Biochemist: The target is a DUF7124 domain-containing protein from unclassified Halobacteriales, possibly just one domain of it.

Target sequence: MSVVHDSETGEMALAFSLTAVKRLANPAAAFEDARTWSRHVGIVGDDVAAIEAFVDRHGLQQDFEQGDRDRWLALAELAEASSAPRKVHVGAGPERRPFAEQAGWEYLIVDDAAAKAGWELTPPDEPADSRDRRDTGMPADEEGPLERLRRLFGG

Starting design, an 88-residue minibinder: HGLIEEFKSMPEEERRRFLEAMKDSKVVKAFFKEVAKYFKGDNKAFFEEFTHFSVTIFEHAEKEGINVEELRKALVEAHRELRELLKQ

Co-folded model of the target and the binder:
């Protein structure tokens, strides 16, 4: 992950998720405001094509070149590359806090970020929290990779 | 059973040795290459599991006083290399 625009001496690298930035009533105004106190402002997420479309539609200046990285890798590499003293990831809900913190970022949900910055939000369209989540992990009843690894390393 | 449940069920001494070994990106990559086989080409699901497991072991490493900066670097390097390897 690399920064493609570094034109300010602000203290913060500010990375929104796409779902979070869609909650802003005026994304362009929020980006312009954030640039007065942030070194880097942009969007990271798992759907880079959707991010690029949103950026083009709203005329935003995107500071992050994500490439084919997923959201977690993008945040982790940017945390290592950026000289900004504070790194803040803004997401739509609280469930991504441990994810962002493990990648080296402070985390705010967009409601809190908007309240602190004075940005207006759109009304919520859909529940942000889906309860119908399936476990996509390992097949049941087969020897797991940890058990195989135990035989190789621990015995 | 998932990876997280297996990790949490490990004896404490074995779990600590596992976390220490995972500070080496070559070990992380080898481990997750084996994990990837269980996803049968569903790379999106595989990387979601990689990330979820990484967060879990990172939290445990912090509590155990294991060097989390070395662990983070190893996880990031292995994740990047596996994305390149699996992208064809």
């Amino acid at each position: 992950m690399s920064v493609v625009h570094d034109s300010e001496t602000g203290e913060m690298a500010l990375a929104f998720s796409l779902t979070a930035v869609k909650r802003l009533a005026n994304p362009a105004a929020a980006f312009e405001d954030a640039r007065t106190w942030s070194r880097h402002v942009g969007i990271v997420g798992d759907d880079v094509a959707a991010i690029e479309a949103f950026v083009d539609r709203h005329g935003l200046q995107q500071d992050f070149e994500q490439g084919d990285r997923d959201r977690w890798l993008a945040l982790a590499e940017l945390a290592e590359a950026s000289s900004a003293p504070r790194k803040v990831h803004v997401g739509a809900g609280p469930e991504r806090r441990p994810f962002a913190e493990q990648a080296g970022w402070e985390y705010l949900i967009v409601d809190d970020a908007a309240a602190k910055a004075g940005w207006e939000l759109t009304p919520p369209d859909e529940p942000a929290d889906s309860r119908d989540r399936r476990d996509t992990g390992m097949p049941a009843d087969e020897e797991g990779p940890l058990e195989r690894l135990r035989r190789l390393f621990g015995g | 059973h998932g990876l997280i449940e297996e990790f949490k069920s490990m004896p404490e001494e074995e779990r600590r040795r596992f976390l220490e070994a995972m500070k080496d990106s070559k070990v992380v990559k080898a481990f997750f290459k084996e994990v990837a086989k269980y996803f049968k080409g569903d790379n999106k699901a595989f990387f979601e599991e990689f990330t979820h497991f990484s967060v879990t072991i990172f939290e445990h490493a912090e509590k155990e006083g294991i060097n989390v900066e070395e662990l983070r670097k190893a996880l990031v390097e292995a994740h990047r290399e596996l994305r390149e390897l699996l992208k064809q």

Where does it sit?

Structural biologist: On a mostly helical site spanning the target's W72, L73, F99 and Q102, nearby charged loops, and the stretch from M138 to F153. All structures and binding outcomes here are predictions from modeling, not measurements.

Biochemist: Each round changes the current lead, and the substituted positions are the binder's. What does F to L at position 58 do?

Structural biologist: Predicted binding is improved, making this the current lead. In helix 4, F58 rests against the target's Q102; leucine reaches both Q102 and W72. The binder's S54 and V55 also meet W72, though H79 loses its contacts with W72 and D70. The smaller side chain may let helix 4 settle closer.

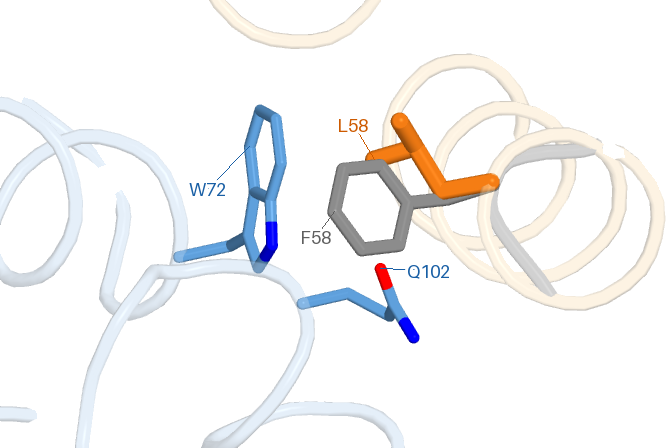
F to L at position 58 beside target W72 and Q102, with old side chains gray, new ones orange and target residues blue. These views use one predicted model apiece and draw its polar contacts as dashes; the discussion ignores those that don't recur across predictions.

Biochemist: And E to M at position 49?

Structural biologist: Predicted binding is essentially unchanged, so the lead stays. This helix 4 glutamate has no steady partner. Methionine adds nonpolar contact with the target's M138, without evident benefit.

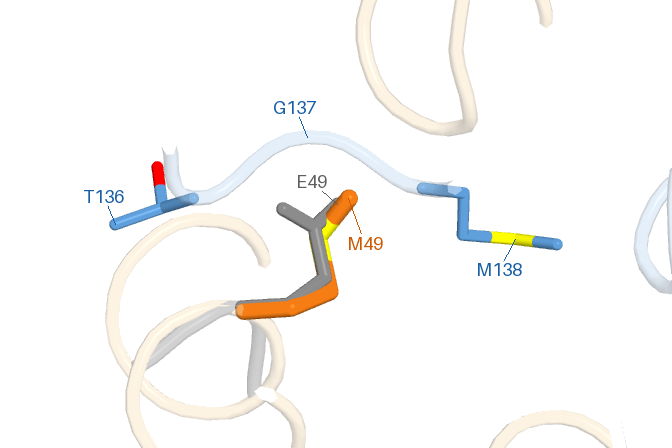
E to M at position 49, with target T136, G137 and M138.

Biochemist: Next come E to N at position 62, H to F at 79 and K to Q at 87.

Structural biologist: Together they are predicted to destabilize the complex severely, leaving no reliable pose. In the lead, E62 hydrogen-bonds to the target's Q102, while in helix 5, H79 touches L73 and K87 pairs with D68. Any of the substitutions could be responsible.

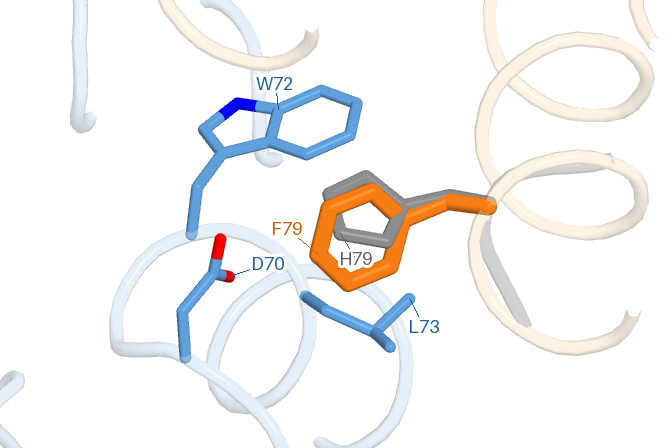
H to F at position 79, overlaid on the earlier pose with target D70, W72 and L73.

Biochemist: What about T to S at position 51?

Structural biologist: This is predicted to stabilize the complex and is carried forward. Serine keeps threonine's hydrogen bond to the target's D70 and its contact with W72, but leaves F99. The binder's R83 gains a salt bridge to D68. Perhaps dropping the methyl group eases the fit of helix 4.

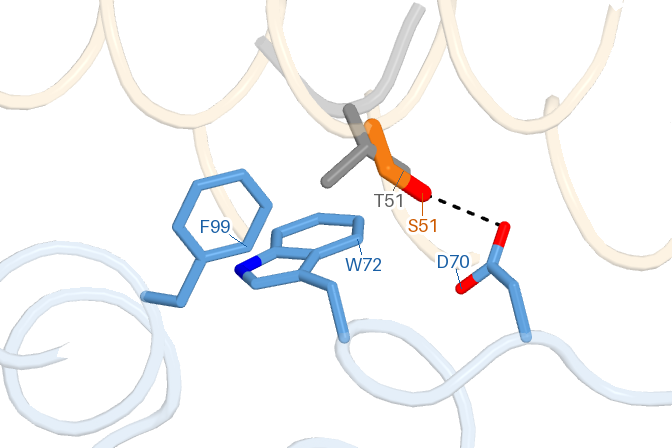
T to S at position 51, with target D70, W72 and F99.

Biochemist: Now E to A at position 6, H to E at 52 and H to L at 79?

Structural biologist: Predicted binding is sharply reduced, with no trustworthy placement. In the current lead, E6 of helix 1 has no steady contact, H52 lies against the target's F99, and H79 hydrogen-bonds to D70 and touches L73. This round cannot separate their effects.

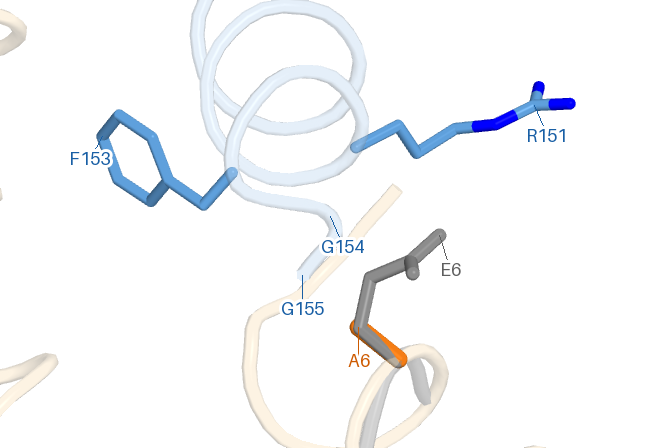
E to A at position 6, overlaid on the earlier pose with target R151 and F153.

Biochemist: And H to L at position 79 alone?

Structural biologist: That is predicted to destabilize the complex greatly, and no convincing pose emerges. Leucine cannot make histidine's hydrogen bond to the target's D70, which may matter in this version of the binder.

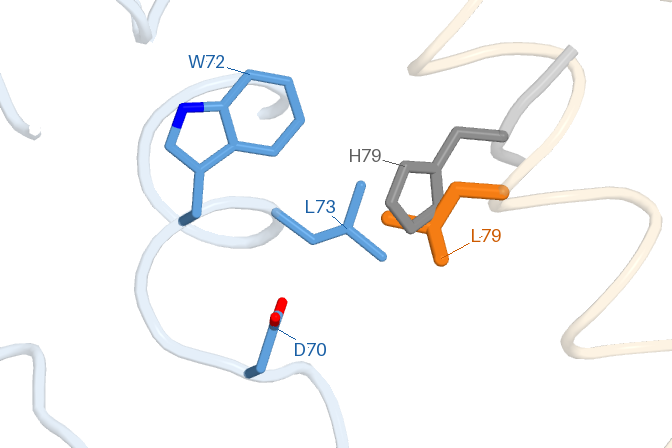
H to L at position 79, with target D70, W72 and L73.

Biochemist: How does R to Y at position 72 fare?

Structural biologist: Predicted binding is heavily reduced. From helix 5, the binder's R72 hydrogen-bonds to the backbone of the target's Q102. The variant has no dependable pose; a rigid ring probably cannot reproduce arginine's reach.

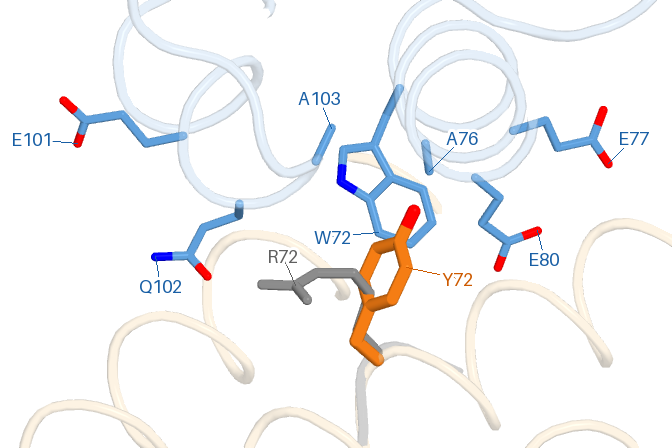
R to Y at position 72, overlaid on the earlier pose with target W72, Q102 and A103.

Biochemist: R to E at the same position?

Structural biologist: It too is predicted to destabilize the complex severely, with no clear pose. Glutamate reverses the charge and cannot donate a hydrogen bond to a backbone carbonyl.

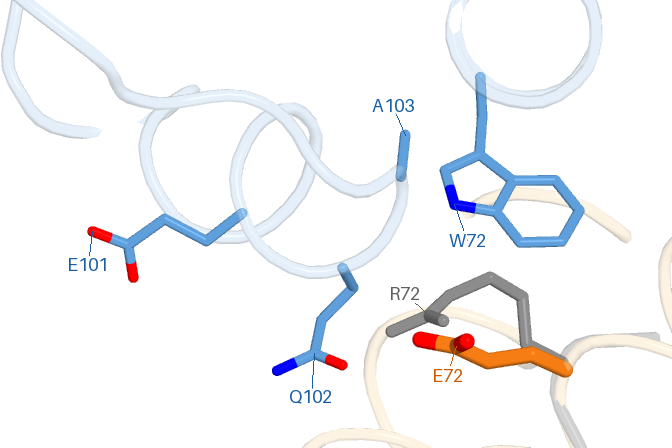
R to E at position 72, overlaid on the earlier pose with target E101, Q102 and A103.

Biochemist: What about H to E at position 52 with H to L at 79?

Structural biologist: Predicted binding is greatly reduced, and the placement is uncertain. The histidines that meet the target's F99 and D70 are both gone. Since L79 alone does similar damage, this says little about E52.

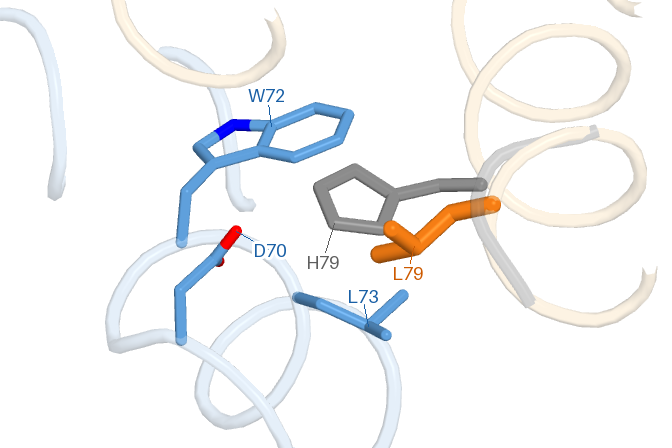
H to L at position 79, overlaid on the earlier pose with target D70, W72 and L73.

Biochemist: And R to L at position 72?

Structural biologist: Again predicted binding is sharply reduced, without a reliable pose. Aromatic, acidic and aliphatic replacements all fare badly, suggesting that the target's Q102 backbone needs a long hydrogen-bond donor.

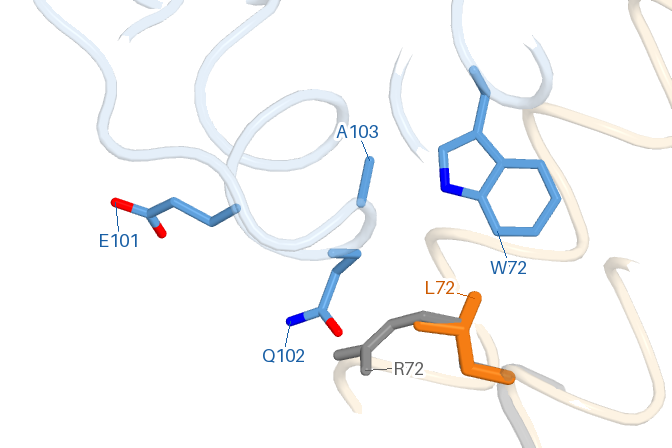
R to L at position 72, overlaid on the earlier pose with target W72 and Q102.

Biochemist: Next, E to A at position 6 with R to F at 80.

Structural biologist: The pair is predicted to destabilize the complex badly, and the model cannot place the binder confidently. E6 has no steady partner, whereas R80 in helix 5 forms salt bridges with the target's E77 and E80. Losing those is the likelier cause, though it isn't isolated.

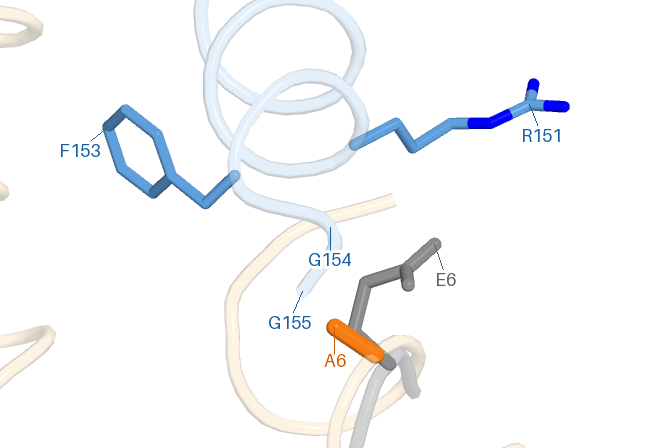
E to A at position 6, overlaid on the earlier pose with target R151 and F153.

Biochemist: L to I at position 75?

Structural biologist: Predicted binding is reduced. This helix 5 leucine only grazes the target's W72, and isoleucine makes fuller contact, so the contacts don't explain the loss. Branching near the backbone may suit the helix less.

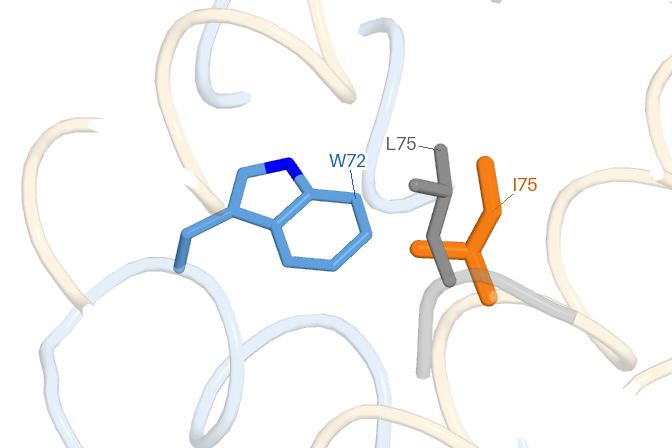
L to I at position 75, with target W72.

Biochemist: What about E to A at position 6, F to M at 50 and H to L at 79?

Structural biologist: Predicted binding is improved, and all three enter the current lead. Positions 6 and 50 show no steady target contact before or after. L79 keeps the contact with the target's L73 but gives up the bond to D70. The pose shifts, and the binder's R72 gains contact with A103.

Since L79 fares badly alone, context evidently matters. M50 in helix 4 might repack the binder to accommodate it, but that substitution is never tried separately.

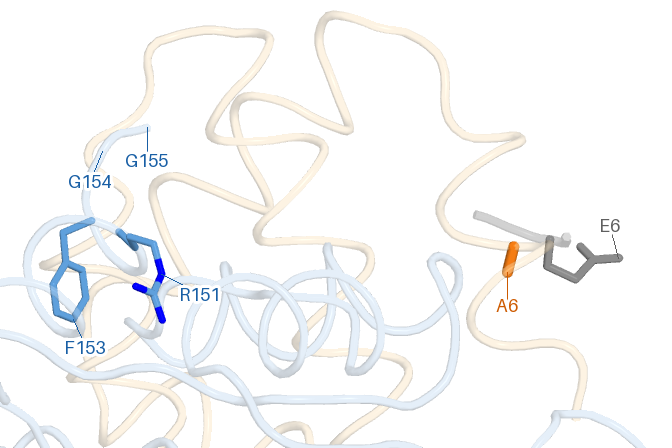
E to A at position 6, with target R151 and F153.

Biochemist: Then H to E at position 52 with E to K at 62?

Structural biologist: They are predicted to stabilize the complex, and both are kept. H52 only brushes the target's R96, whereas glutamate forms a salt bridge with it. K62 loses the hydrogen bond to Q102, but the binder's E59 makes one instead. Some packing is lost, and the binder's E48 nears the like-charged D46. The new bridge plausibly helps, though the credit belongs to the pair.

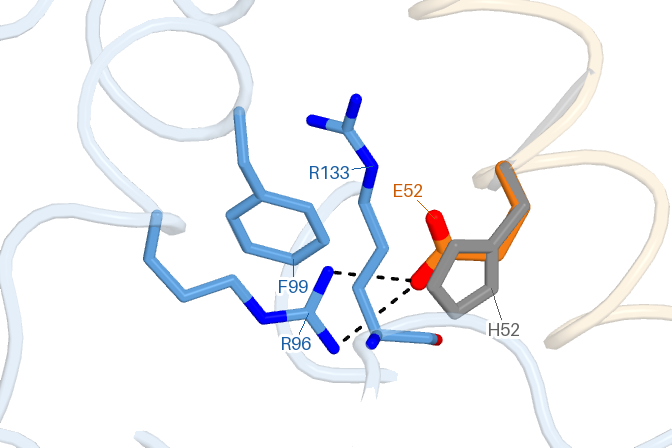
H to E at position 52, with target R96, F99 and R133.

Biochemist: F to E at position 31 and S to G at 51?

Structural biologist: Predicted binding is greatly reduced, with no credible pose. F31 in helix 3 nestles against the target's L149 and L152, an unwelcoming place for a charge. Glycine removes the hydroxyl that bonds to D70 and may loosen helix 4. Either could be to blame.

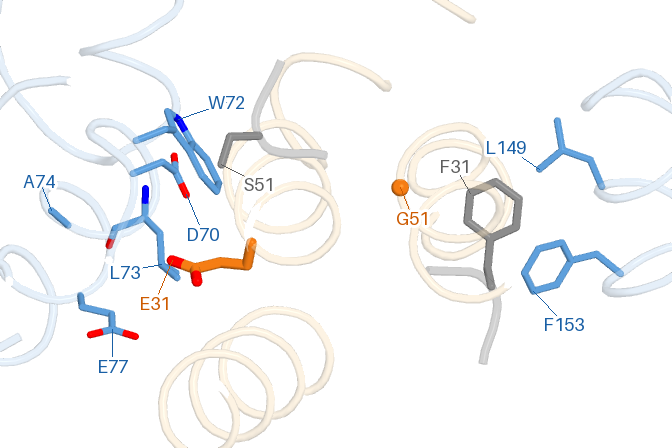
F to E at position 31 and S to G at 51, overlaid on the earlier pose with target D70, W72 and L149.

Biochemist: And F to V at position 39?

Structural biologist: It is predicted to destabilize the complex. F39 in helix 3 leans on the target's M138, and valine seems too short to reach. The pose shifts, and despite new contacts elsewhere, the binder's S51 loses both D70 and W72.

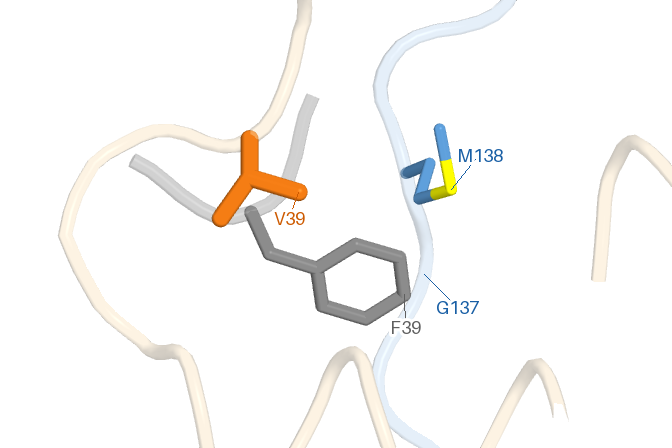
F to V at position 39, with target G137 and M138.

Biochemist: What does E to K at position 52 do?

Structural biologist: Predicted binding is reduced. The salt bridge to the target's R96 disappears, and lysine finds no steady partner. That supports a preference for negative charge here.

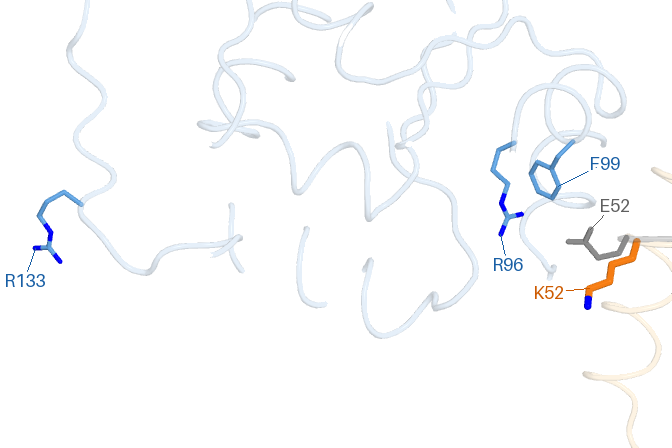
E to K at position 52, with target R96, F99 and R133.

Biochemist: And S to A at position 25, K to E at 63 and E to K at 77?

Structural biologist: Predicted binding is markedly reduced. These positions, in helices 3, 4 and 5, have no steady target contact before or after. The binder's E59 loses its hydrogen bond to Q102 while V55 gains contact there, which hardly explains so large a drop.

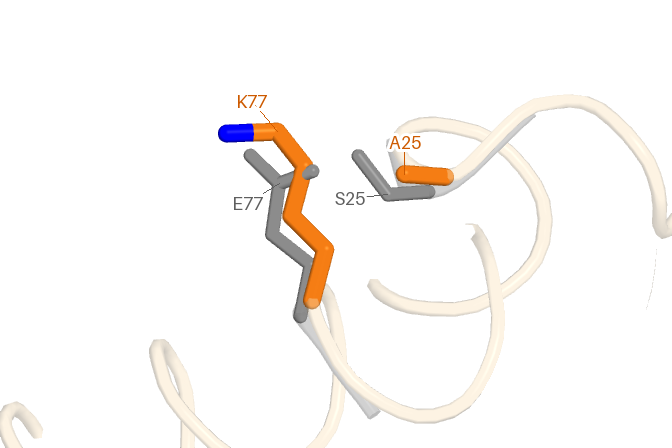
S to A at position 25 and E to K at 77, with no target residue close enough to draw.

Biochemist: Which design is best overall?

Structural biologist: The current lead, carrying A6, M50, S51, E52, L58, K62 and L79. Its predicted binding is greatly improved over the start, with a confidently modeled interface.

Final sequence: HGLIEAFKSMPEEERRRFLEAMKDSKVVKAFFKEVAKYFKGDNKAFFEEMSEFSVTILEHAKKEGINVEELRKALVEALRELRELLKQ

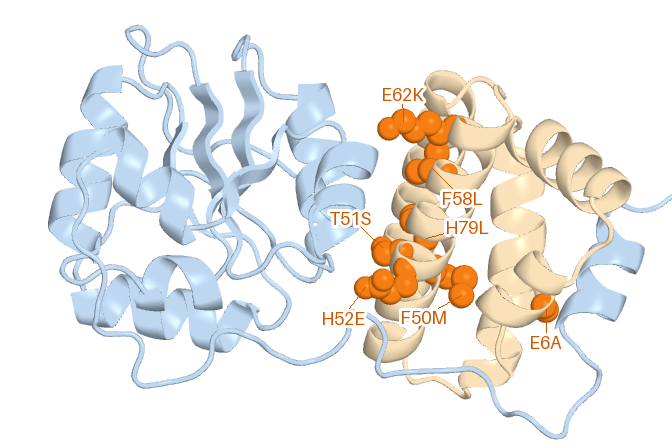
The final complex, with the target pale blue, the binder pale orange and side chains that differ from the start as orange spheres.

Biochemist: So what does this target want from a binder?

Structural biologist: The predictions favor compact side chains around the target's W72: leucine at binder position 58, and serine at 51, which also bonds to D70. They favor arginine at 72 for the Q102 backbone, glutamate at 52 for R96, and a large hydrophobe at 39 for M138. With less direct evidence, they support keeping R80 facing the target's E77 and E80, and F31 against L149 and L152.

They argue against replacing the binder's R72, or placing lysine at 52, valine at 39 or isoleucine at 75. Leucine at 79 is favored only in designs that also carry A6 and M50, so even positions without steady target contact deserve care.